The target is anthranilate synthase component 2.

Target sequence: MRECYNSGVIVVIDNRDSFTFNLVHELQRLGAEVRVLRGRDAGSADAMASGVSGVLIGPGPGEPSGAGGSEEIIRARCDVLVGPPILGVCLGHQALATALGGRLRQATELVHGSTRPLIHSGEGLLAGLPSPFPMARYNSLVIEESTLPPALEITGRTPDGDIAAIRHRTLPLTGVQGHPESILSVEIGGRTLLENFVRLCGADPARPARSTLATGP

Starting minibinder sequence: MATYVQIFKKYAEYKGIEDYSGLGYYVDSLEGVILQVAYELDNEDPEELIEDEEYFDKVFDYLEDSLPDLSEEEIRELVTEILEVLAQ

Predicted structure:
Amino acid sequence: MRECYNSGVIVVIDNRDSFTFNLVHELQRLGAEVRVLRGRDAGSADAMASGVSGVLIGPGPGEPSGAGGSEEIIRARCDVLVGPPILGVCLGHQALATALGGRLRQATELVHGSTRPLIHSGEGLLAGLPSPFPMARYNSLVIEESTLPPALEITGRTPDGDIAAIRHRTLPLTGVQGHPESILSVEIGGRTLLENFVRLCGADPARPARSTLATGP
Amino acid sequence: MATYVQIFKKYAEYKGIEDYSGLGYYVDSLEGVILQVAYELDNEDPEELIEDEEYFDKVFDYLEDSLPDLSEEEIRELVTEILEVLAQ
């Protein structure tokens, strides 16, 4: 019988967006074992199954209510103290908020295919990223700040004030509006964010575990 | 060996784009399809994929509306260049 070390699988929820596979590629490059589930087919039982060490909720078209099981997964994760970390990218970032009662609005600036500065706390999964960090954007919607659930806190913004990164105050749940996996961002810091996530999931065989996250380069 | 920068600039020339700020979307989108189809076929070896006609048929289906100004031959060339980068 296999020993119960943290050599689990990171489940990636594909919400019908090919950018999901740029994320999968980066996770695999960082040494993670990855299993992709289609958002339509994915539910809390699959994402929270034994052996799942982390969940990445990927980008997708439209709003989170149309993103299959993503909101259910987030709500189920929030109902327990012990469970996998979650990283939400783009649509998945928005789903972290909407699953807990937040709403979306039109972004102050519509950005499709270029970077915008992420001005951020440098905490958690953002450790080691420069601030400001040029993060690729492909979104027309952002979280409406006046509706941000009290369980979530803002960890990054664009210069115009729009929310661009969030985290849960007590659970290992993080969202980023931009795309760390993009060719525009991955080499200048986006991979560092993804590496911090992989380490949080315990899938770094080259380094022993320490407190929850790596600091510095 | 080709780099993403070289592929990026070649793609800009094909699209007639003078402002490179928007090319990231097209390059990310193309790479995403390349990787998605590889995943769906359960074959992540770029050297095998370069010679796989089923692979290219599926890639063309995904890209049908995304690259309307490029022939299948031109798309094959771009995809092959990206696969060669991924093989490194």

All structures and binding effects described here are computed predictions, and none has been measured.

## Mutant 1: Gly22Ser/Tyr39Lys

The starting design is the first template. Its loop residue Gly22 grazes the target's Gly113, while Tyr39, on helix 2, rests against the target's Phe21 and Val36 and hydrogen-bonds to that valine's backbone.

Gly22Ser/Tyr39Lys comes out far behind in the prediction, with no reliable bound structure. Losing the aromatic ring could be responsible, as could losing glycine's flexibility.

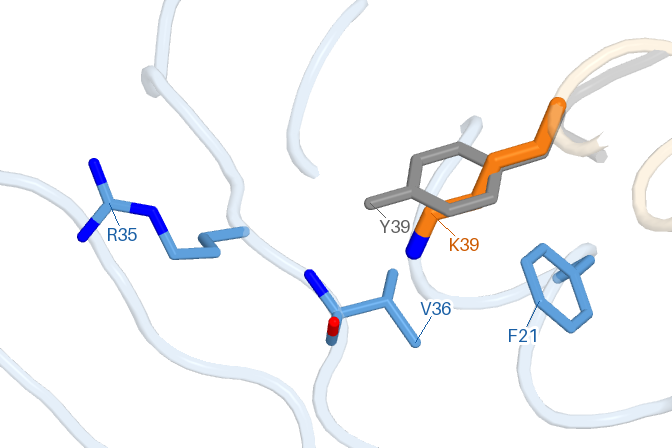
Tyr39Lys laid onto the template's pose, with the old side chain gray, the new one orange, and the target's Phe21, Arg35 and Val36 blue. Only one of the repeated predictions is pictured each time, with dashes for its possible hydrogen bonds; the discussion ignores those that don't recur across predictions.

## Mutant 2: Tyr39Phe

Tyr39Phe removes only the hydroxyl from the ring that meets the target's Phe21 and Val36. Predicted binding is about the same, and the template stays. The ring keeps both partners, although its hydrogen bond disappears, as does the contact of binder Leu86 with target His25. The hydroxyl appears dispensable.

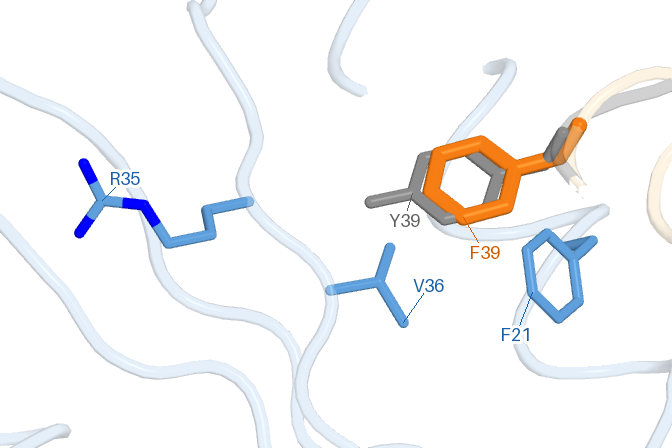
Tyr39Phe beside the target's Phe21, Arg35 and Val36.

## Mutant 3: Tyr25Asn

On helix 2, the binder's Tyr25 lies against the target's Phe19, His112 and Tyr138, and its backbone hydrogen-bonds to Tyr138. Tyr25Asn substitutes a small amide.

The result is a far poorer predicted binder that cannot be placed with confidence. Asparagine is probably too short and polar to cover this aromatic patch.

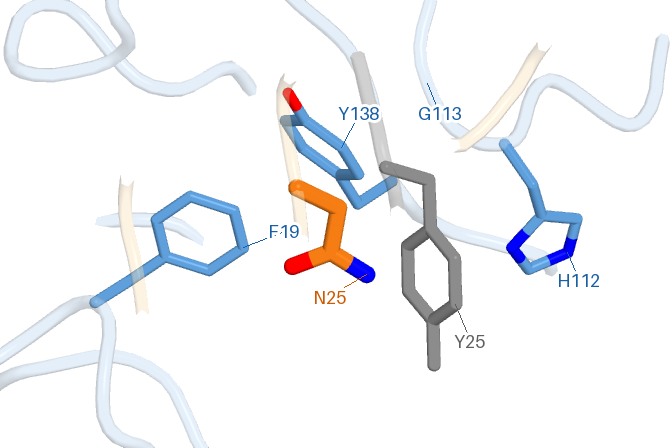
Tyr25Asn with the target's Phe19, His112, Gly113 and Tyr138.

## Mutant 4: Asp28Leu/Leu35Tyr

Both mutations fall on binder helix 2. Asp28 touches the target's Phe19 and Ser182 and hydrogen-bonds to Tyr138, Ser182 and the Ile183 backbone, while its own backbone bonds to target Asn22. The binder's Leu35 leans on the target's Phe21 and His25.

Asp28Leu/Leu35Tyr brings a large predicted loss and no dependable complex. Leucine cannot make aspartate's side-chain hydrogen bonds, a likely cause, though the bulkier tyrosine may contribute.

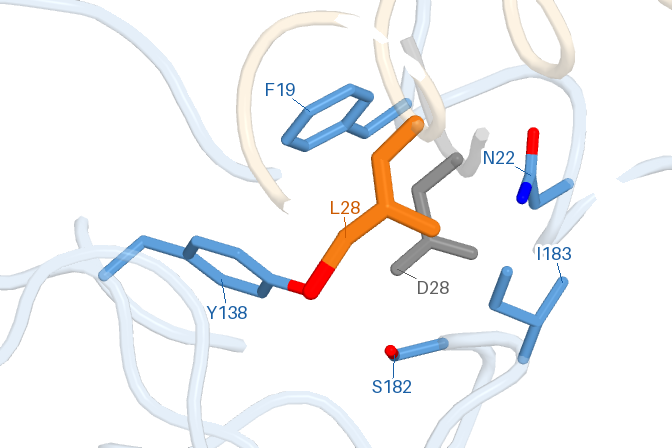
Asp28Leu among the target's Phe19, Asn22, Tyr138, Ser182 and Ile183.

## Mutant 5: Glu31Lys

Glu31Lys reverses the charge of a helix 2 residue that hydrogen-bonds to the target's Asn22. The mutant comes out ahead in the prediction and becomes the template.

Lys31 rests against Asn22 without the hydrogen bond, which hardly explains a gain. One possibility is that a positive side chain is more comfortable than a negative one near the target's Glu26, although no salt bridge appears.

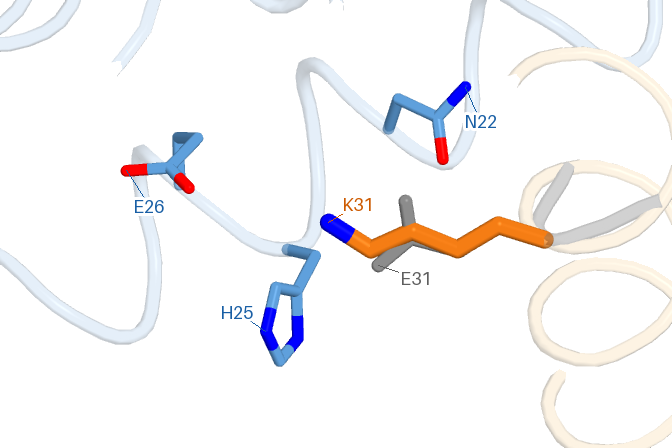
Glu31Lys near the target's Asn22, His25 and Glu26.

## Mutant 6: Glu44Asp

Glu44Asp shortens an acidic binder loop residue that just brushes the target's Gln28. The prediction hardly moves, so the template is kept. Asp44 has no lasting contact with the target, suggesting that the original touch contributes little.

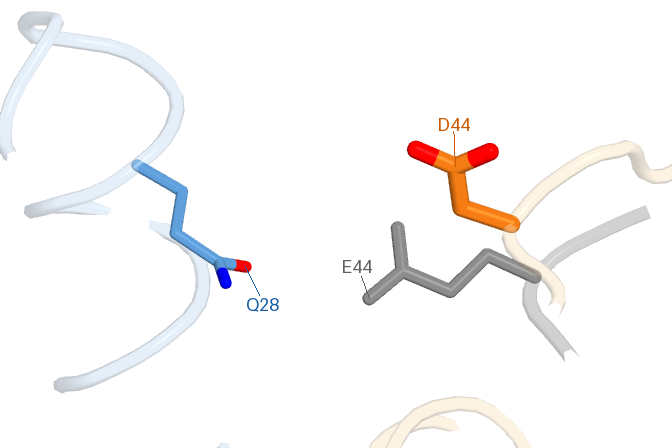
Glu44Asp and the target's Gln28.

## Mutant 7: Met1Val

The binder's first residue sits against the target's Ile183 and Glu187, and Met1Val makes it shorter and branched. This mutant draws level in the prediction and is not adopted. Valine reaches the same partners, so methionine's length seems unnecessary. Elsewhere, binder Lys31 slips off target Asn22.

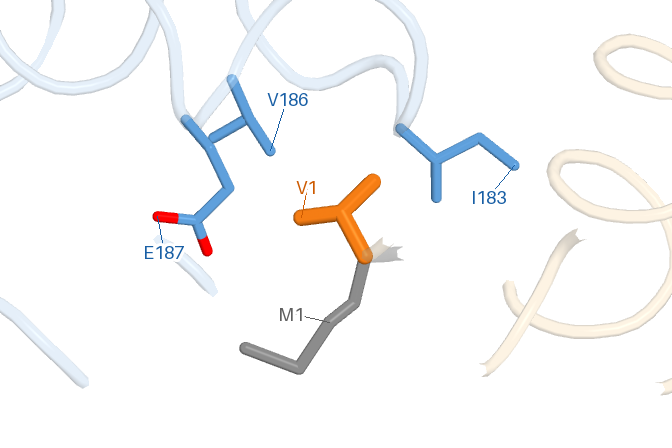
Met1Val with the target's Ile183, Val186 and Glu187.

## Mutant 8: Tyr39Phe

Tyr39Phe returns, now on the Lys31 template, removing the hydroxyl that bonds to the backbone of target Val36. Predicted binding is essentially unchanged, and tyrosine stays. Phenylalanine still covers the target's Phe21 and Val36, while binder Met1 leaves target Ile183. Once more, the ring alone seems sufficient.

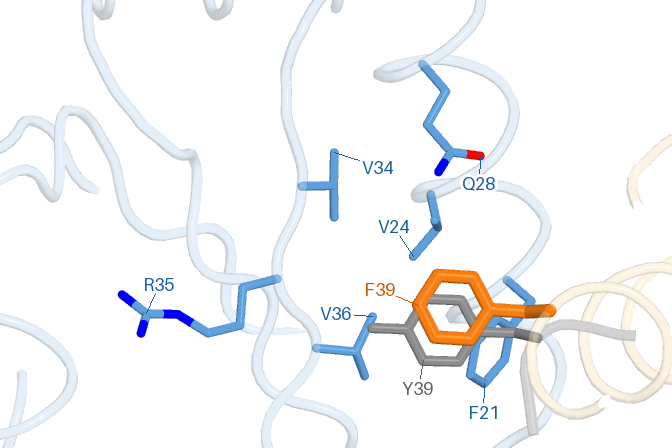
Tyr39Phe with target residues including Phe21, Val24, Val34 and Val36.

## Mutant 9: Glu40Lys

Glu40Lys flips the charge of a helix 2 residue in faint contact with the target's Arg38. There is no clear predicted gain or loss, and the template holds.

Lys40 puts a like charge near Arg38, while binder Phe8 gains contact with target Ile183 and binder Met1 loses it. Water may soften the repulsion at this edge of the interface.

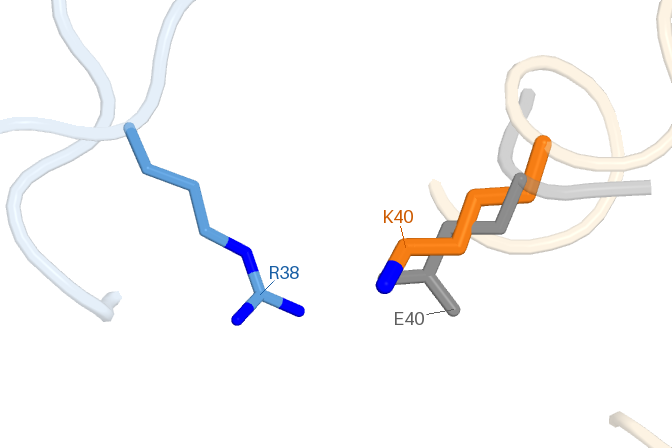
Glu40Lys next to the target's Arg38.

## Mutant 10: Tyr4Trp/Gly32Leu

Tyr4Trp/Gly32Leu enlarges two binder residues. Tyr4, on helix 1, presses against the target's Ile183, and Gly32, on helix 2, hydrogen-bonds through its backbone to the target's Asn22.

Predicted binding is far weaker, with no trustworthy arrangement of the chains. Glycine probably lets the helix approach more closely than leucine would allow, but tryptophan could also be at fault.

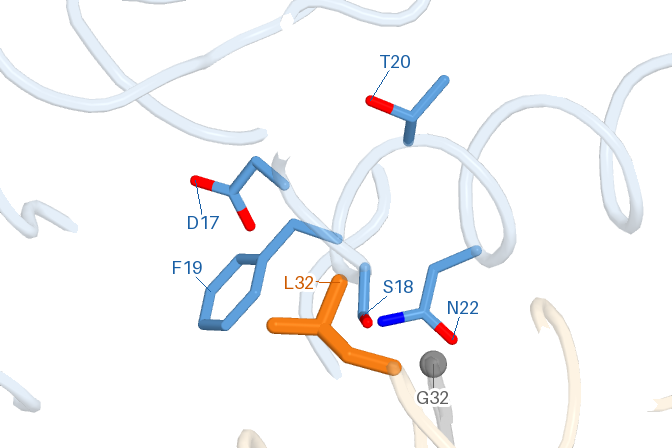
Gly32Leu laid onto the template's pose, with the target's Asp17, Ser18, Phe19, Thr20 and Asn22.

## Mutant 11: Val5Lys/Val27Phe

Val5Lys/Val27Phe changes two neighbors of the target's Ile183: Val5 on helix 1 skims it, and Val27 on helix 2 sits against it. The pair ties with the template in the prediction and is set aside.

Both new side chains contact Ile183, while binder Met1 lets go of it. Binder Gly22 also gains a backbone hydrogen bond with target Gly113. The isoleucine seems to accept partners of various shapes.

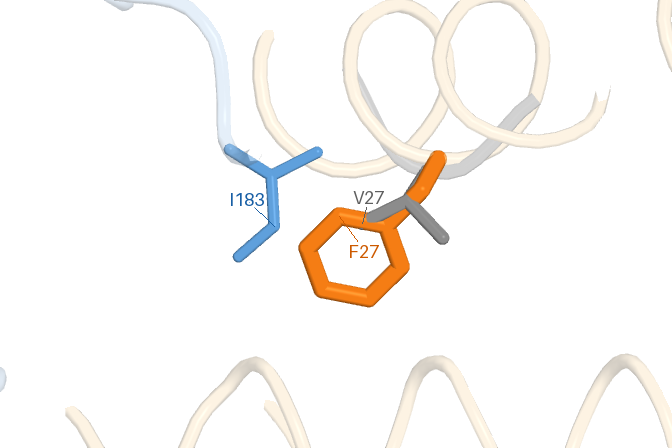
Val27Phe beside the target's Ile183.

## Mutant 12: Asp28Val/Gln36Ile

Asp28Val/Gln36Ile makes two polar helix 2 positions hydrophobic. Asp28 hydrogen-bonds to the target's Tyr138, Ser182 and Ile183 backbone, while Gln36 bonds to the target's Ser18 and lies along Phe21.

The mutant falls far behind in the prediction and finds no convincing placement. The missing aspartate hydrogen bonds are a likely reason, although both replacements also branch near the backbone, which helices tend to disfavor.

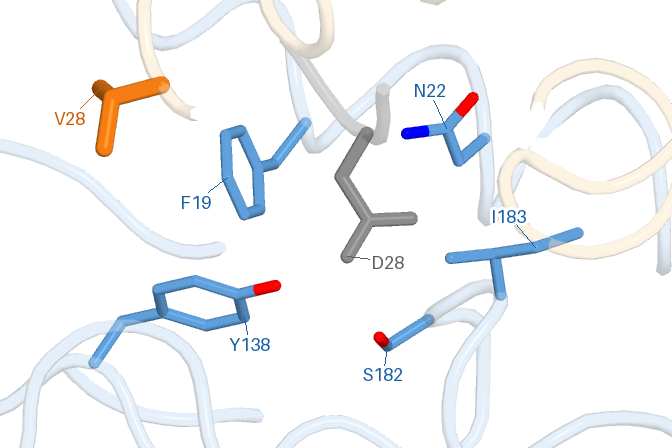
Asp28Val laid onto the template's pose, with the target's Phe19, Asn22, Tyr138, Ser182 and Ile183.

## Mutant 13: Phe8Arg/Ser29Thr

In the template, Phe8 on helix 1 has no consistent target contact, and Ser29 on helix 2 lightly touches the target's Ser18 and Phe19. Phe8Arg/Ser29Thr is a better predicted binder, and both mutations join Lys31 in the template.

Arg8 now lies against target Ile183, while Thr29 keeps the same light touch as serine. The binder's Met1 loses Ile183, and its Gln36 loses the bond to Ser18. Arginine's long reach may help, or threonine's extra methyl may improve the fit, but neither is tested alone.

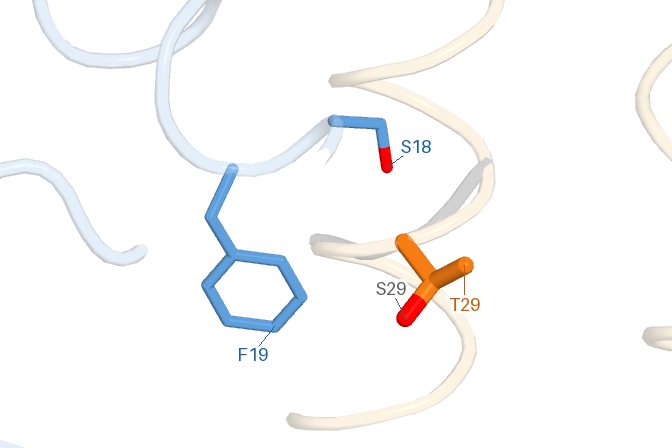
Ser29Thr with the target's Ser18 and Phe19.

## Mutant 14: Leu35Asn

Leu35Asn puts an amide where the binder's leucine meets the target's Phe21, Asn22 and His25. Predicted binding stays level, and leucine is retained.

Asn35 still touches Phe21 and His25 and hydrogen-bonds to Asn22. Binder Glu44 settles against target Gln28, and the backbones of binder Leu86 and Gln88 bond to target Arg29. These additions may just offset the loss of hydrophobic surface.

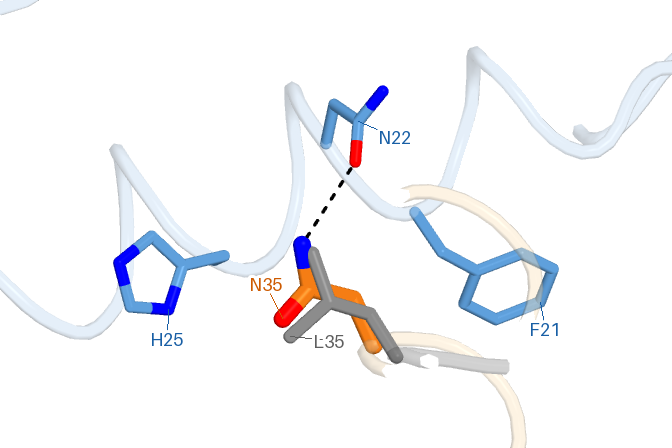
Leu35Asn among the target's Phe21, Asn22 and His25.

## Mutant 15: Leu35Asn/Gln36Arg

Leu35Asn/Gln36Arg alters adjacent helix 2 residues that both contact the target's Phe21. The prediction puts it on a par with the template, which stays.

Asn35 behaves as before, and Arg36 takes over glutamine's contact with Phe21. Binder Glu44 touches and hydrogen-bonds to target Gln28, and the binder's Leu86 backbone bonds to target Arg29. Keeping Phe21 covered may matter more than these peripheral additions.

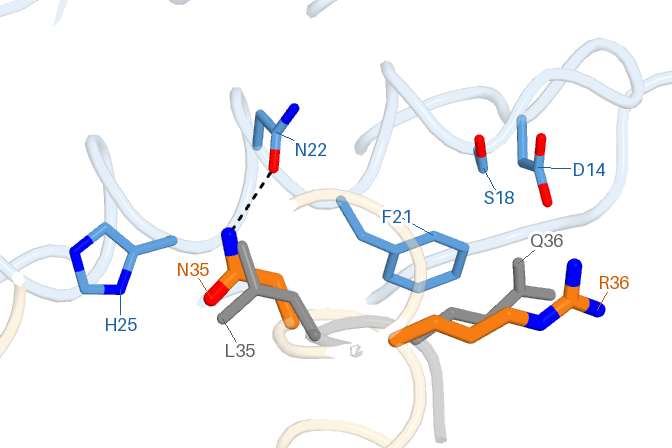
Leu35Asn/Gln36Arg with the target's Asp14, Ser18, Phe21, Asn22 and His25.

## Mutant 16: Gln36Arg

Gln36Arg alone lengthens the side chain lying along the target's Phe21 and gives it a positive charge. Predicted binding is much the same, so it is not carried forward.

Arg36 keeps Phe21, forms a salt bridge with target Asp14 and hydrogen-bonds to the backbone of target Asp17. Binder Thr29 settles against target Ser18, but binder Tyr39 loses its bond to target Val36. The cost of stripping water from charged groups may cancel the benefit of pairing them.

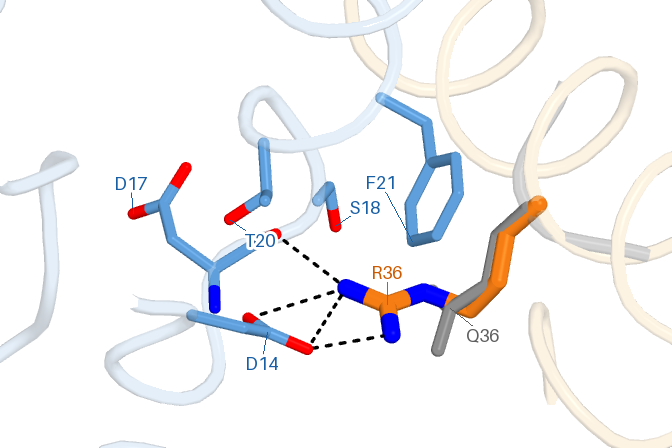
Gln36Arg with the target's Asp14, Asp17, Ser18, Thr20 and Phe21.

## Mutant 17: Asp28Lys

Asp28Lys places a long, positive side chain where the binder's aspartate nestles against the target's Phe19 and hydrogen-bonds to Tyr138, Ser182 and the Ile183 backbone.

The predicted loss is large, no credible complex emerges, and the template stands. This mutation isolates position 28. Lysine, like leucine and valine, cannot accept hydrogen bonds as a carboxylate does, which could explain all three results.

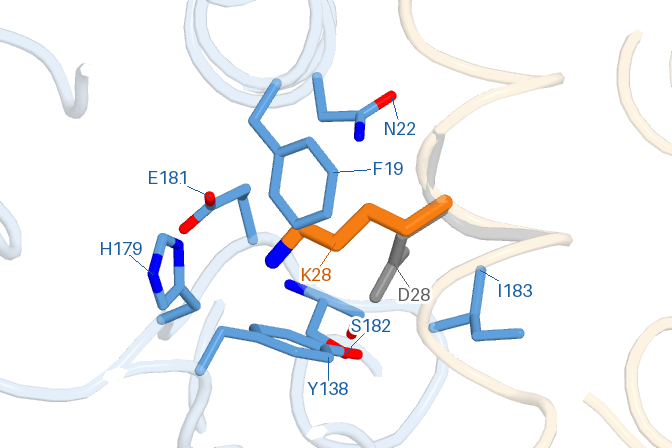
Asp28Lys laid onto the template's pose, with target residues including Phe19, Tyr138, Ser182 and Ile183.

## What the target wants

The best design overall is mutant 13, which carries Phe8Arg/Ser29Thr/Glu31Lys. It is a far better predicted binder than the starting design, and its interface is modelled with confidence.

Final sequence: MATYVQIRKKYAEYKGIEDYSGLGYYVDTLKGVILQVAYELDNEDPEELIEDEEYFDKVFDYLEDSLPDLSEEEIRELVTEILEVLAQ

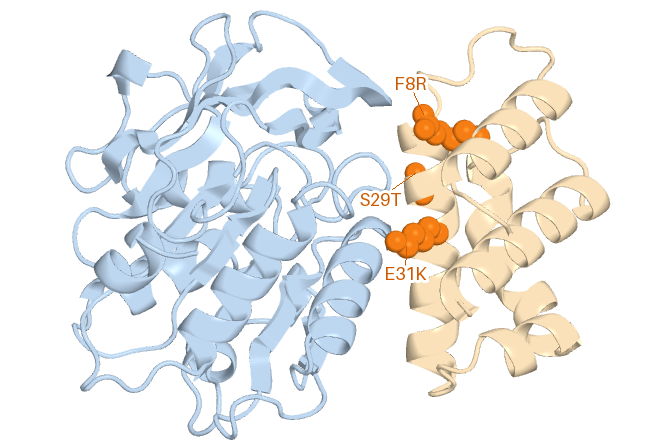
The final complex, with the target pale blue, the binder pale orange and the side chains changed by Phe8Arg/Ser29Thr/Glu31Lys as orange spheres.

The predictions favor an interface carried by binder helix 2. Its clearest needs are a short, acidic residue at 28, bonding to the target's Tyr138, Ser182 and Ile183 backbone, and an aromatic ring at 25, against the target's Phe19 and Tyr138. Lysine is preferred to glutamate at 31, and Arg8 with Thr29 is favored as a pair.

Around that core, the binder's Tyr4, Arg8 and Val27 surround target Ile183, and its Leu35, Gln36 and Tyr39 cover target Phe21. There is latitude here: phenylalanine at 27 (tested with Lys5) or 39, asparagine at 35 and arginine at 36 are tolerated, though extra polar contacts bring no predicted gain.

The predictions argue against hydrophobic or positive residues at binder position 28 and a small polar one at 25. Keeping glycine at 32 and a ring at 39 also looks prudent, although the large predicted losses there come only from double mutants.